Our target is a YbjN domain-containing protein from Pseudonocardiaceae, with this sequence: MAAWADLVRFVDREYDVTRRGADEVRVRIHYSGEDVDDDERTQIAVVAREQVDGQEWVQIATPFARVGEVDVRQVLASVGATTVVGGVVIMGDYLVLRHSLPLRNLDLNEFVEPLELVAGSAELLEEQFTGGDYY

Our starting design is a minibinder of 79 residues: RSPFLRVNSLKAFYELAEELVDEQVAKFPGDEDVARNYLVRVDDPNLNGGKPVYYFVYVSVRLEDGKVVITLKIRRVRR

Computed backbone of the complex, before any changes:
């Protein structure tokens, strides 16, 4: 899959899309737990088109906390210990787990698996550091 | 080990989950927590109408009040 339009079409078909823009699609990913005490949880992920050196890239970005409400050093340590895909950035007032892929020659599996892992990791970070399901 | 894993049955998935726990326990040095996230694709023809199911798996091991505490969280991804 080499074109942004094809990726957006796939995402629109396969995911719960909450917002569309010219250069982004926002999805809500749903999880069910196996623990009696776990309610259904969700995570917002933003799938954005970016340009790097004349080539299109797709960026997956999923916010999981507000900067002022958590211990950022502890968040960074947790991500470093647990997460193979994605890094933490500050975007405005939010901590965001973010990962980017080149769009050229991108197979659907090469998109789905990083998306799901990043979103799941962000959901755990949110639960761990905020105790809520706000994002 | 890759955080992207695949199995062809739900039974194999639970067996894999036990292996992931055993790996983190074996890596646990006793004075520093260990933890890992995984995404596991399950291609079981008898599950989800034959469509793949993704599970997010988290494993951690830590020392708390002199005892080893193991956390295993399994979450099914729903679309």

The site has several parts. A target helix running from about N109 to E127 offers the leucines L117 and L124 among a spread of glutamates. It is flanked by the stretch from A81 to V85 and by a strand edge, H30 to S32. The binder lays its sheet across this surface, and its fourth strand pairs with that edge. All the structures and binding effects we will discuss are computed, and however believable, none has been measured.

Each trial makes one or more substitutions in the best binder so far, which I call the reference.

Trial 1 is F4V, on the binder's first strand, where the phenylalanine rests against target V85, E113, P114 and L117. Predicted affinity is essentially unchanged, and the starting design remains the reference. Valine still reaches E113 and L117 but gives up the others. Nearby, binder N37 settles against target T82, while binder P3 and R36 lose some packing. The full ring seems dispensable.

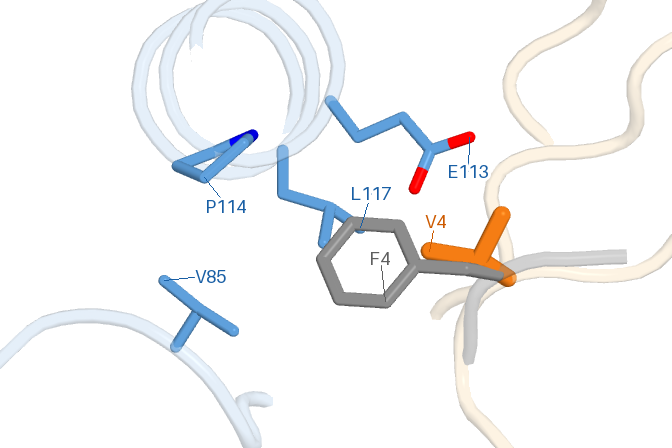
F4V beside target V85, E113, P114 and L117, with the old side chain in gray, the new one in orange and target residues in blue. Only one of the repeated predictions is pictured each time, with dashes for its possible hydrogen bonds; only those that persist from model to model count as bonds in the text.

Trial 2, K73R+R75V, is on the fourth strand. Binder K73 forms a salt bridge with target E127. Binder R75 lies against target Y31 and pairs with E123 and E127, though it also sits near the target's positive R41. This variant comes out behind in the prediction. Its placement on the target is too uncertain to describe new contacts. Removing a positive charge from between the glutamates is a plausible cause, but we cannot separate the two substitutions.

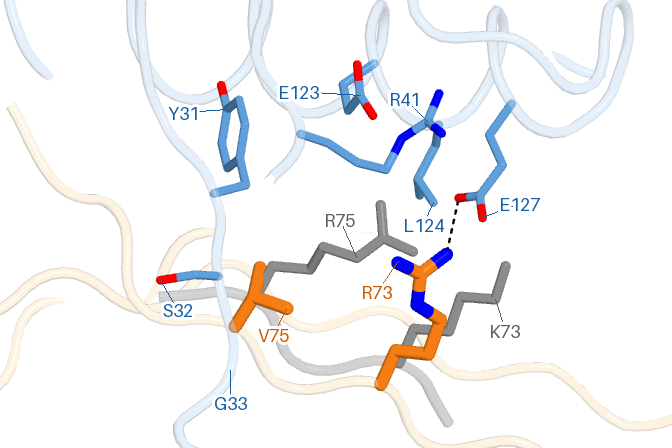
K73R+R75V, with target residues including Y31, R41, E123 and E127.

Trial 3 is K11E+R41F. Binder K11, in the helix, has no lasting contact with the target, and the binder's own R41, on the second strand, only grazes target N109 and E113. The prediction is about level, so the reference stands. Neither new side chain engages the target steadily, which may explain the indifference. Binder L39 does lose its contact with target L117, and binder R79 its salt bridge to target E116.

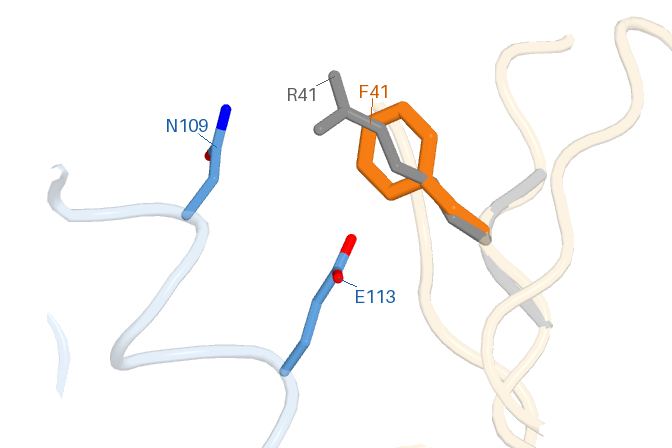
R41F on the binder, near target N109 and E113.

With trial 4, F4I, we return to the phenylalanine that covers target V85, E113, P114 and L117. Predicted affinity holds steady, and F4 stays. Isoleucine touches E113 and L117, as valine does. Binder Y54 gains a hydrogen bond to target E113, and binder R36 leaves target V84. Together, the two variants suggest that a smaller hydrophobic side chain is enough here.

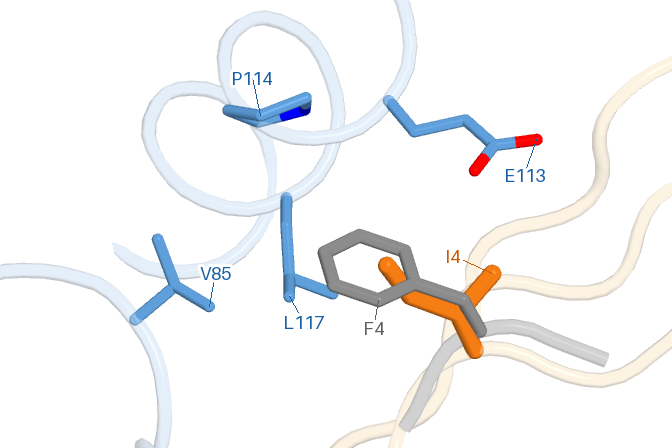
F4I among target V85, E113, P114 and L117.

Trial 5, A35G, removes a methyl group from the second strand, where the alanine just brushes target A81 and T82. Predicted affinity increases, and this becomes the reference. Glycine makes the same faint contact, and the only addition is a hydrogen bond elsewhere, from binder Y54 to target E113. That bond also appears with F4I, without benefit, so the contacts do not really explain the gain. Perhaps glycine lets the backbone sit more comfortably.

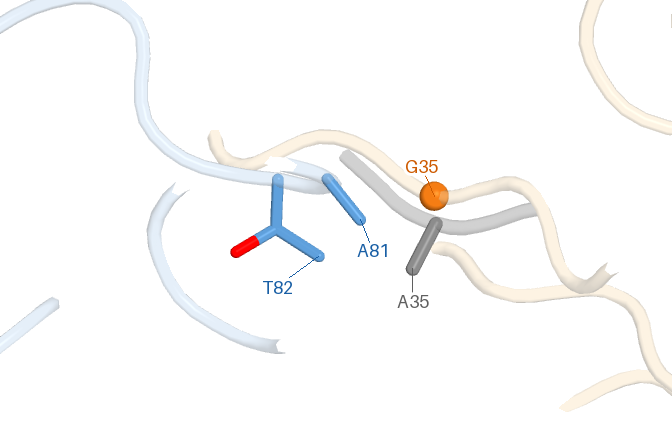
A35G next to target A81 and T82.

Trial 6 is N37G, on the same strand. The asparagine makes a backbone-to-backbone hydrogen bond with target T82 and also bonds to target S121. The variant comes out behind in the prediction and is dropped. Glycine hardly reaches target T82 and L117, and binder Y54 loses its hold on target V112 and E113. The likely reading is that N37 ties two parts of the site together and helps position the sheet.

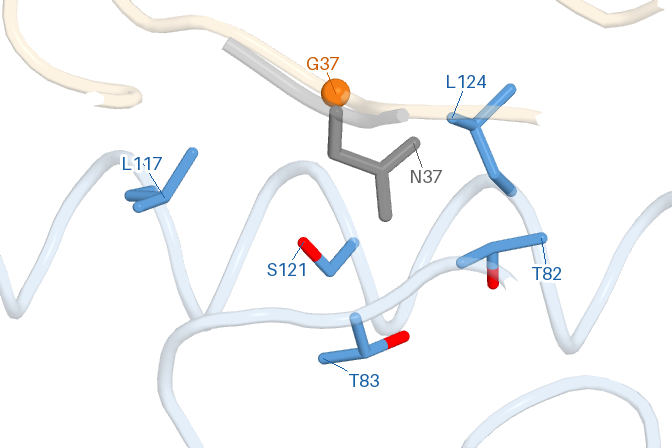
N37G with target T82, T83, L117, S121 and L124.

Next door, trial 7 makes R36L, replacing an arginine that leans on target V84. Predicted affinity decreases, so we keep the arginine. Leucine lies against target T82 instead. Arginine has a long aliphatic stem that can serve as a packing surface, and a shorter, branched side chain may be a poor stand-in for it here.

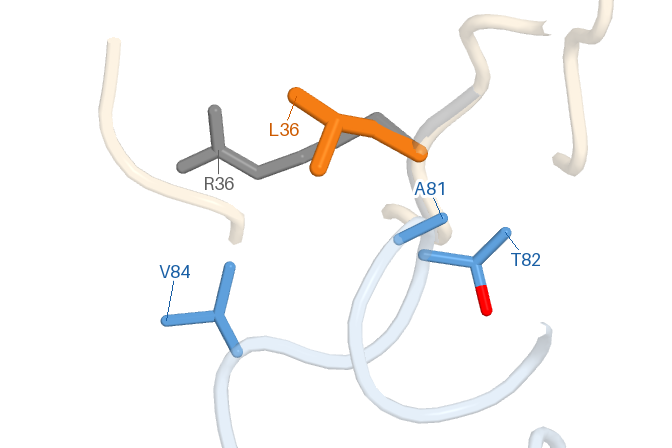
R36L alongside target A81, T82 and V84.

Trial 8, F13L, changes a residue in the binder's helix that has no steady contact with the target. It comes out far ahead in the prediction, and the reference now carries A35G+F13L. The leucine makes no steady contact either, but the interface shifts. Binder Y14 now rests on target E34, and binder N37 and Y58 gain hydrogen bonds to target T83 and Q128, respectively. Binder R78 loses its contacts with target S32. My inference is that leucine alters the binder's internal packing, and with it how the binding face is presented.

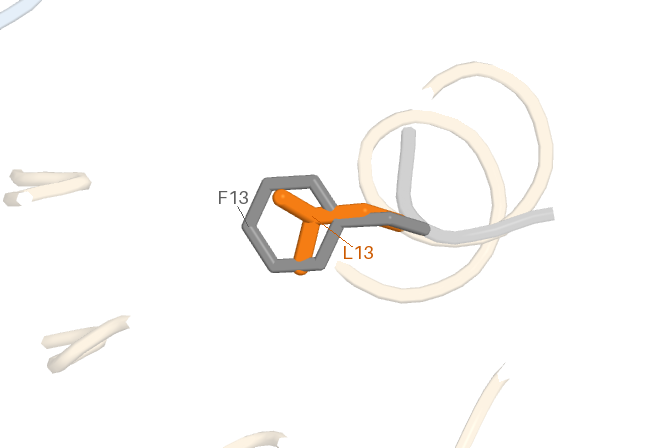
F13L, with no target residue close enough to be drawn.

Trial 9 is L39G. This second-strand leucine sits against E113, E116 and L117 on the target helix. Predicted affinity decreases sharply, and L39 is retained. No reliable bound arrangement emerges for the variant. Glycine probably leaves a gap over the helix, and its flexibility may also weaken the strand.

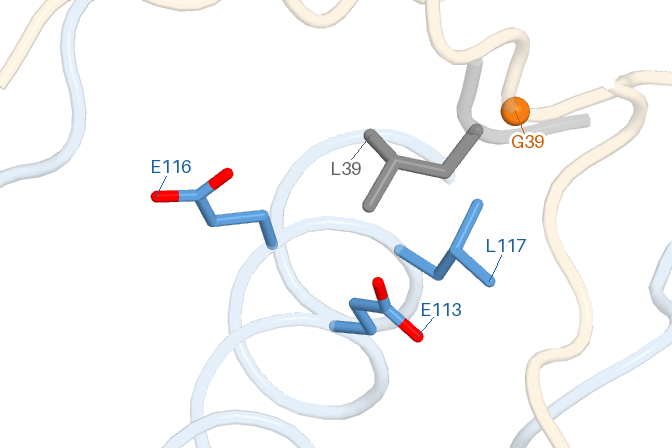
L39G facing target E113, E116 and L117.

In trial 10, R6N replaces a first-strand arginine that forms a salt bridge with target E113. The prediction shows no real change, and the reference stays. Asparagine finds no lasting partner on the target, and binder Y14 stops packing against target E34. The salt bridge apparently adds little, as is common when water competes for exposed charges.

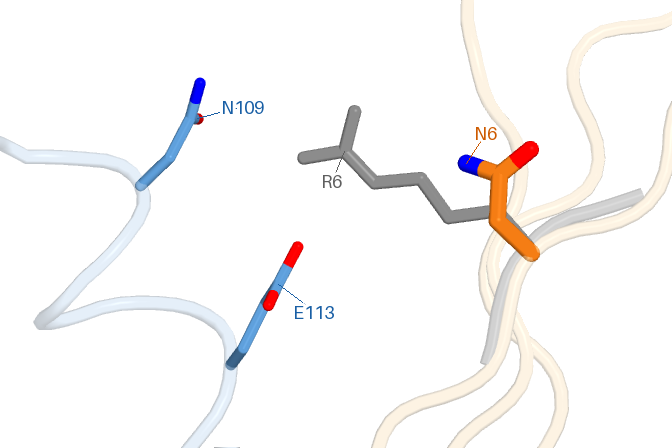
R6N near target N109 and E113.

Trial 11 takes us to the fourth strand with R78T. In the reference, this arginine bonds through its backbone to target H30 and forms a salt bridge with target E40. The two designs come out about even in the prediction, so R78 remains. Threonine loses the salt bridge and preserves the backbone bond, suggesting that strand pairing matters more here than charge.

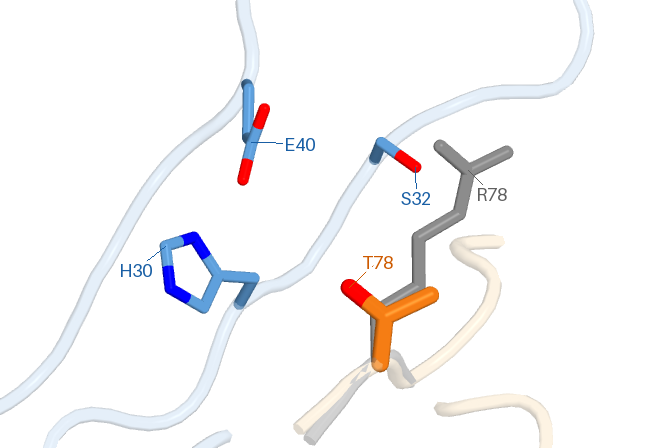
R78T with target H30, S32 and E40.

Trial 12 is R76K, at a residue whose backbone pairs with that of target S32. Predicted affinity is much the same, and the substitution is not carried forward. Lysine keeps the pairing, while binder Y14 loses its packing on target E34. That tolerance makes sense for a swap that conserves both the charge and the backbone bond.

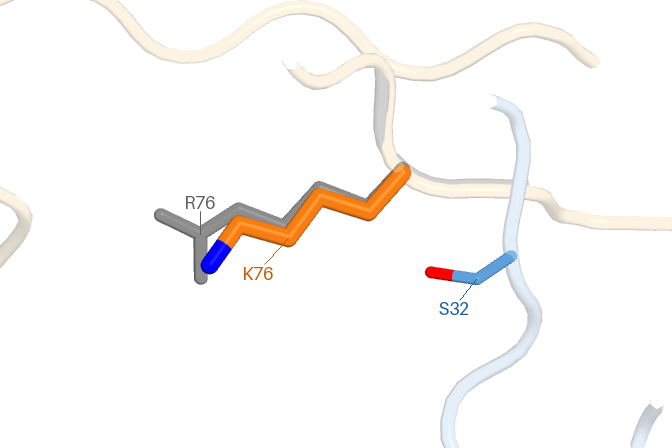
R76K opposite target S32.

Trial 13, R76L, puts an uncharged, hydrophobic side chain on that same backbone partner of target S32. It comes out neither ahead nor behind in the prediction, leaving the reference in place. The backbone bond survives, and binder Y14 again loses its packing on target E34. So position 76 does not appear to need a positive charge.

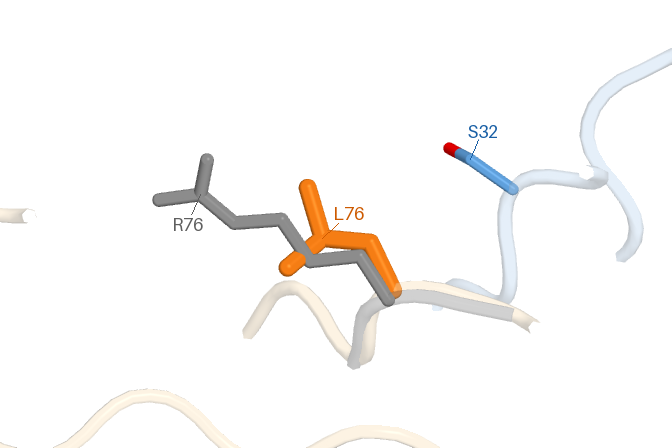
R76L opposite target S32.

Trial 14 combines G35Y+R76E. The glycine only skims target A81 and T82, and the arginine pairs with the backbone of target S32. We see a large decrease in predicted affinity, and both substitutions are discarded. Tyrosine presses on T82, while glutamate keeps the pairing and adds further hydrogen bonding to S32. Binder K73 now touches target E34, but binder Y14 lets go of E34 entirely, and binder N37 loses its bond to target T83. The ring may crowd a close approach, or the new negative charge may repel target E34. Either or both could be responsible.

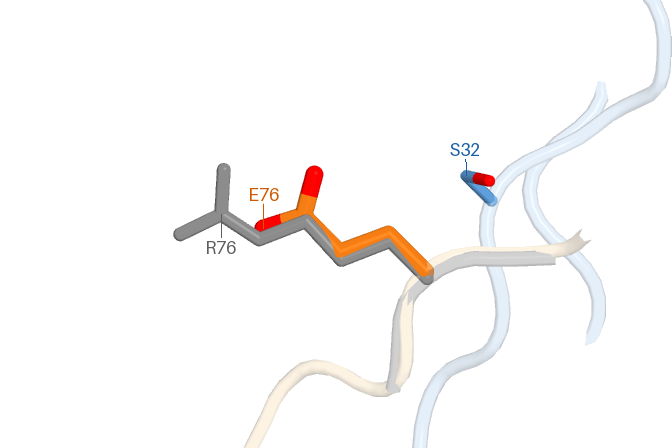
R76E opposite target S32.

Trial 15 is Y54H+Y58H, on the third strand. Binder Y54 rests on target V112 and E113 and hydrogen bonds to E113, while binder Y58 rests on target L124 and bonds to Q128. The pair comes out ahead in the prediction, and both join the reference. H54 now bonds to target E116, and H58 keeps the L124 contact. Binder G35 gains a backbone bond with target A81, and binder K73 reaches target L124, although binder N37 loses its bond to target T83. Smaller polar rings may let the sheet settle closer, but neither histidine can take the credit alone.

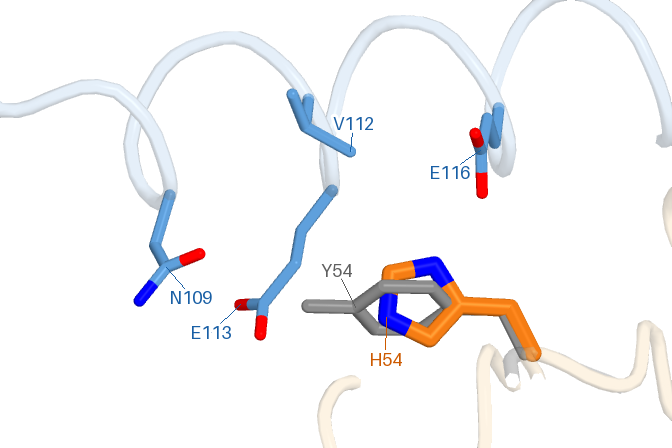
Y54H with target N109, V112, E113 and E116.

Trial 16, Y55F, removes the hydroxyl from a third-strand tyrosine that has only a glancing contact with target E34. Predicted affinity hardly moves, and we keep Y55. Phenylalanine has no steady target contact, so the hydroxyl seems to contribute little to the interface.

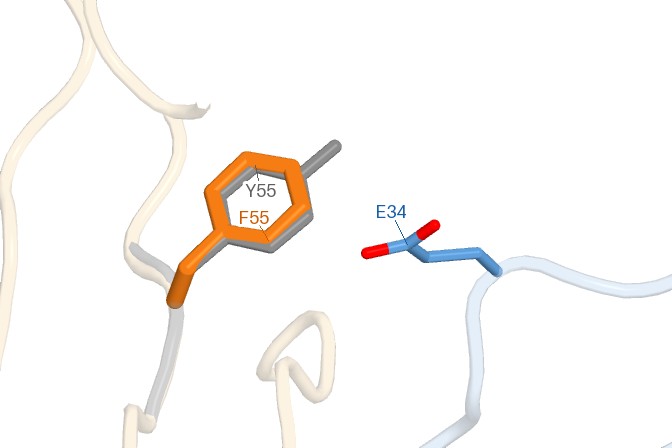
Y55F near target E34.

Trial 17 is N37L, replacing the asparagine that bonds to the backbone of target T82 and to target S121. This one falls behind in the prediction, and N37 stays. Leucine lies against target S121 and L124 but makes neither hydrogen bond. Binder G35 also loses its bond to target A81, and binder F56 and K73 come away from L124. Since both glycine and leucine lower predicted affinity, asparagine's particular shape and hydrogen bonding are probably what count.

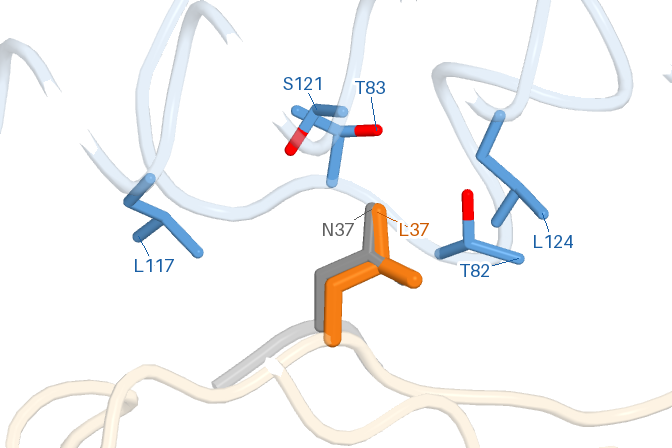
N37L with target T82, T83, L117, S121 and L124.

The best design overall is therefore the one from trial 15, carrying F13L+A35G+Y54H+Y58H. It comes out far ahead of the start in the prediction, and its interface is modelled with confidence. Here is its sequence: RSPFLRVNSLKALYELAEELVDEQVAKFPGDEDVGRNYLVRVDDPNLNGGKPVHYFVHVSVRLEDGKVVITLKIRRVRR

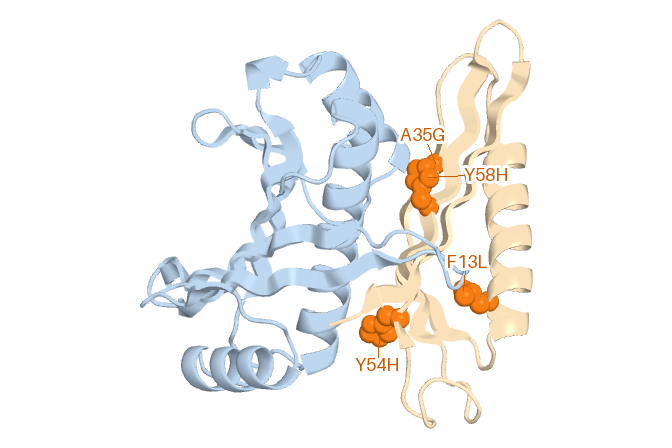
The whole final complex, with the target in pale blue, the binder in pale orange and the side chains that differ from the start as orange spheres.

So what does this target want from a binder? The predictions favor a sheet with a hydrophobic center and hydrogen-bonded edges. In the center, binder F4, L39 and F56 cover the target helix around L117. Position 4 accepts smaller hydrophobic residues, position 39 does poorly without its side chain, and F56 is untested. At one edge, the predictions favor glycine at binder position 35, arginine at 36 and asparagine at 37, against target A81 to V84 and S121. At the other, binder positions 76 and 78 pair with target S32 and H30 through the backbone and tolerate some side-chain variety.

Around that center, the predictions favor keeping binder K73 and R75 by target E123 and E127, histidines together at binder positions 54 and 58, and leucine at 13, even though it sits away from the interface. They argue against glycine at 37 or 39, leucine at 36 or 37, and the combinations K73R+R75V and G35Y+R76E.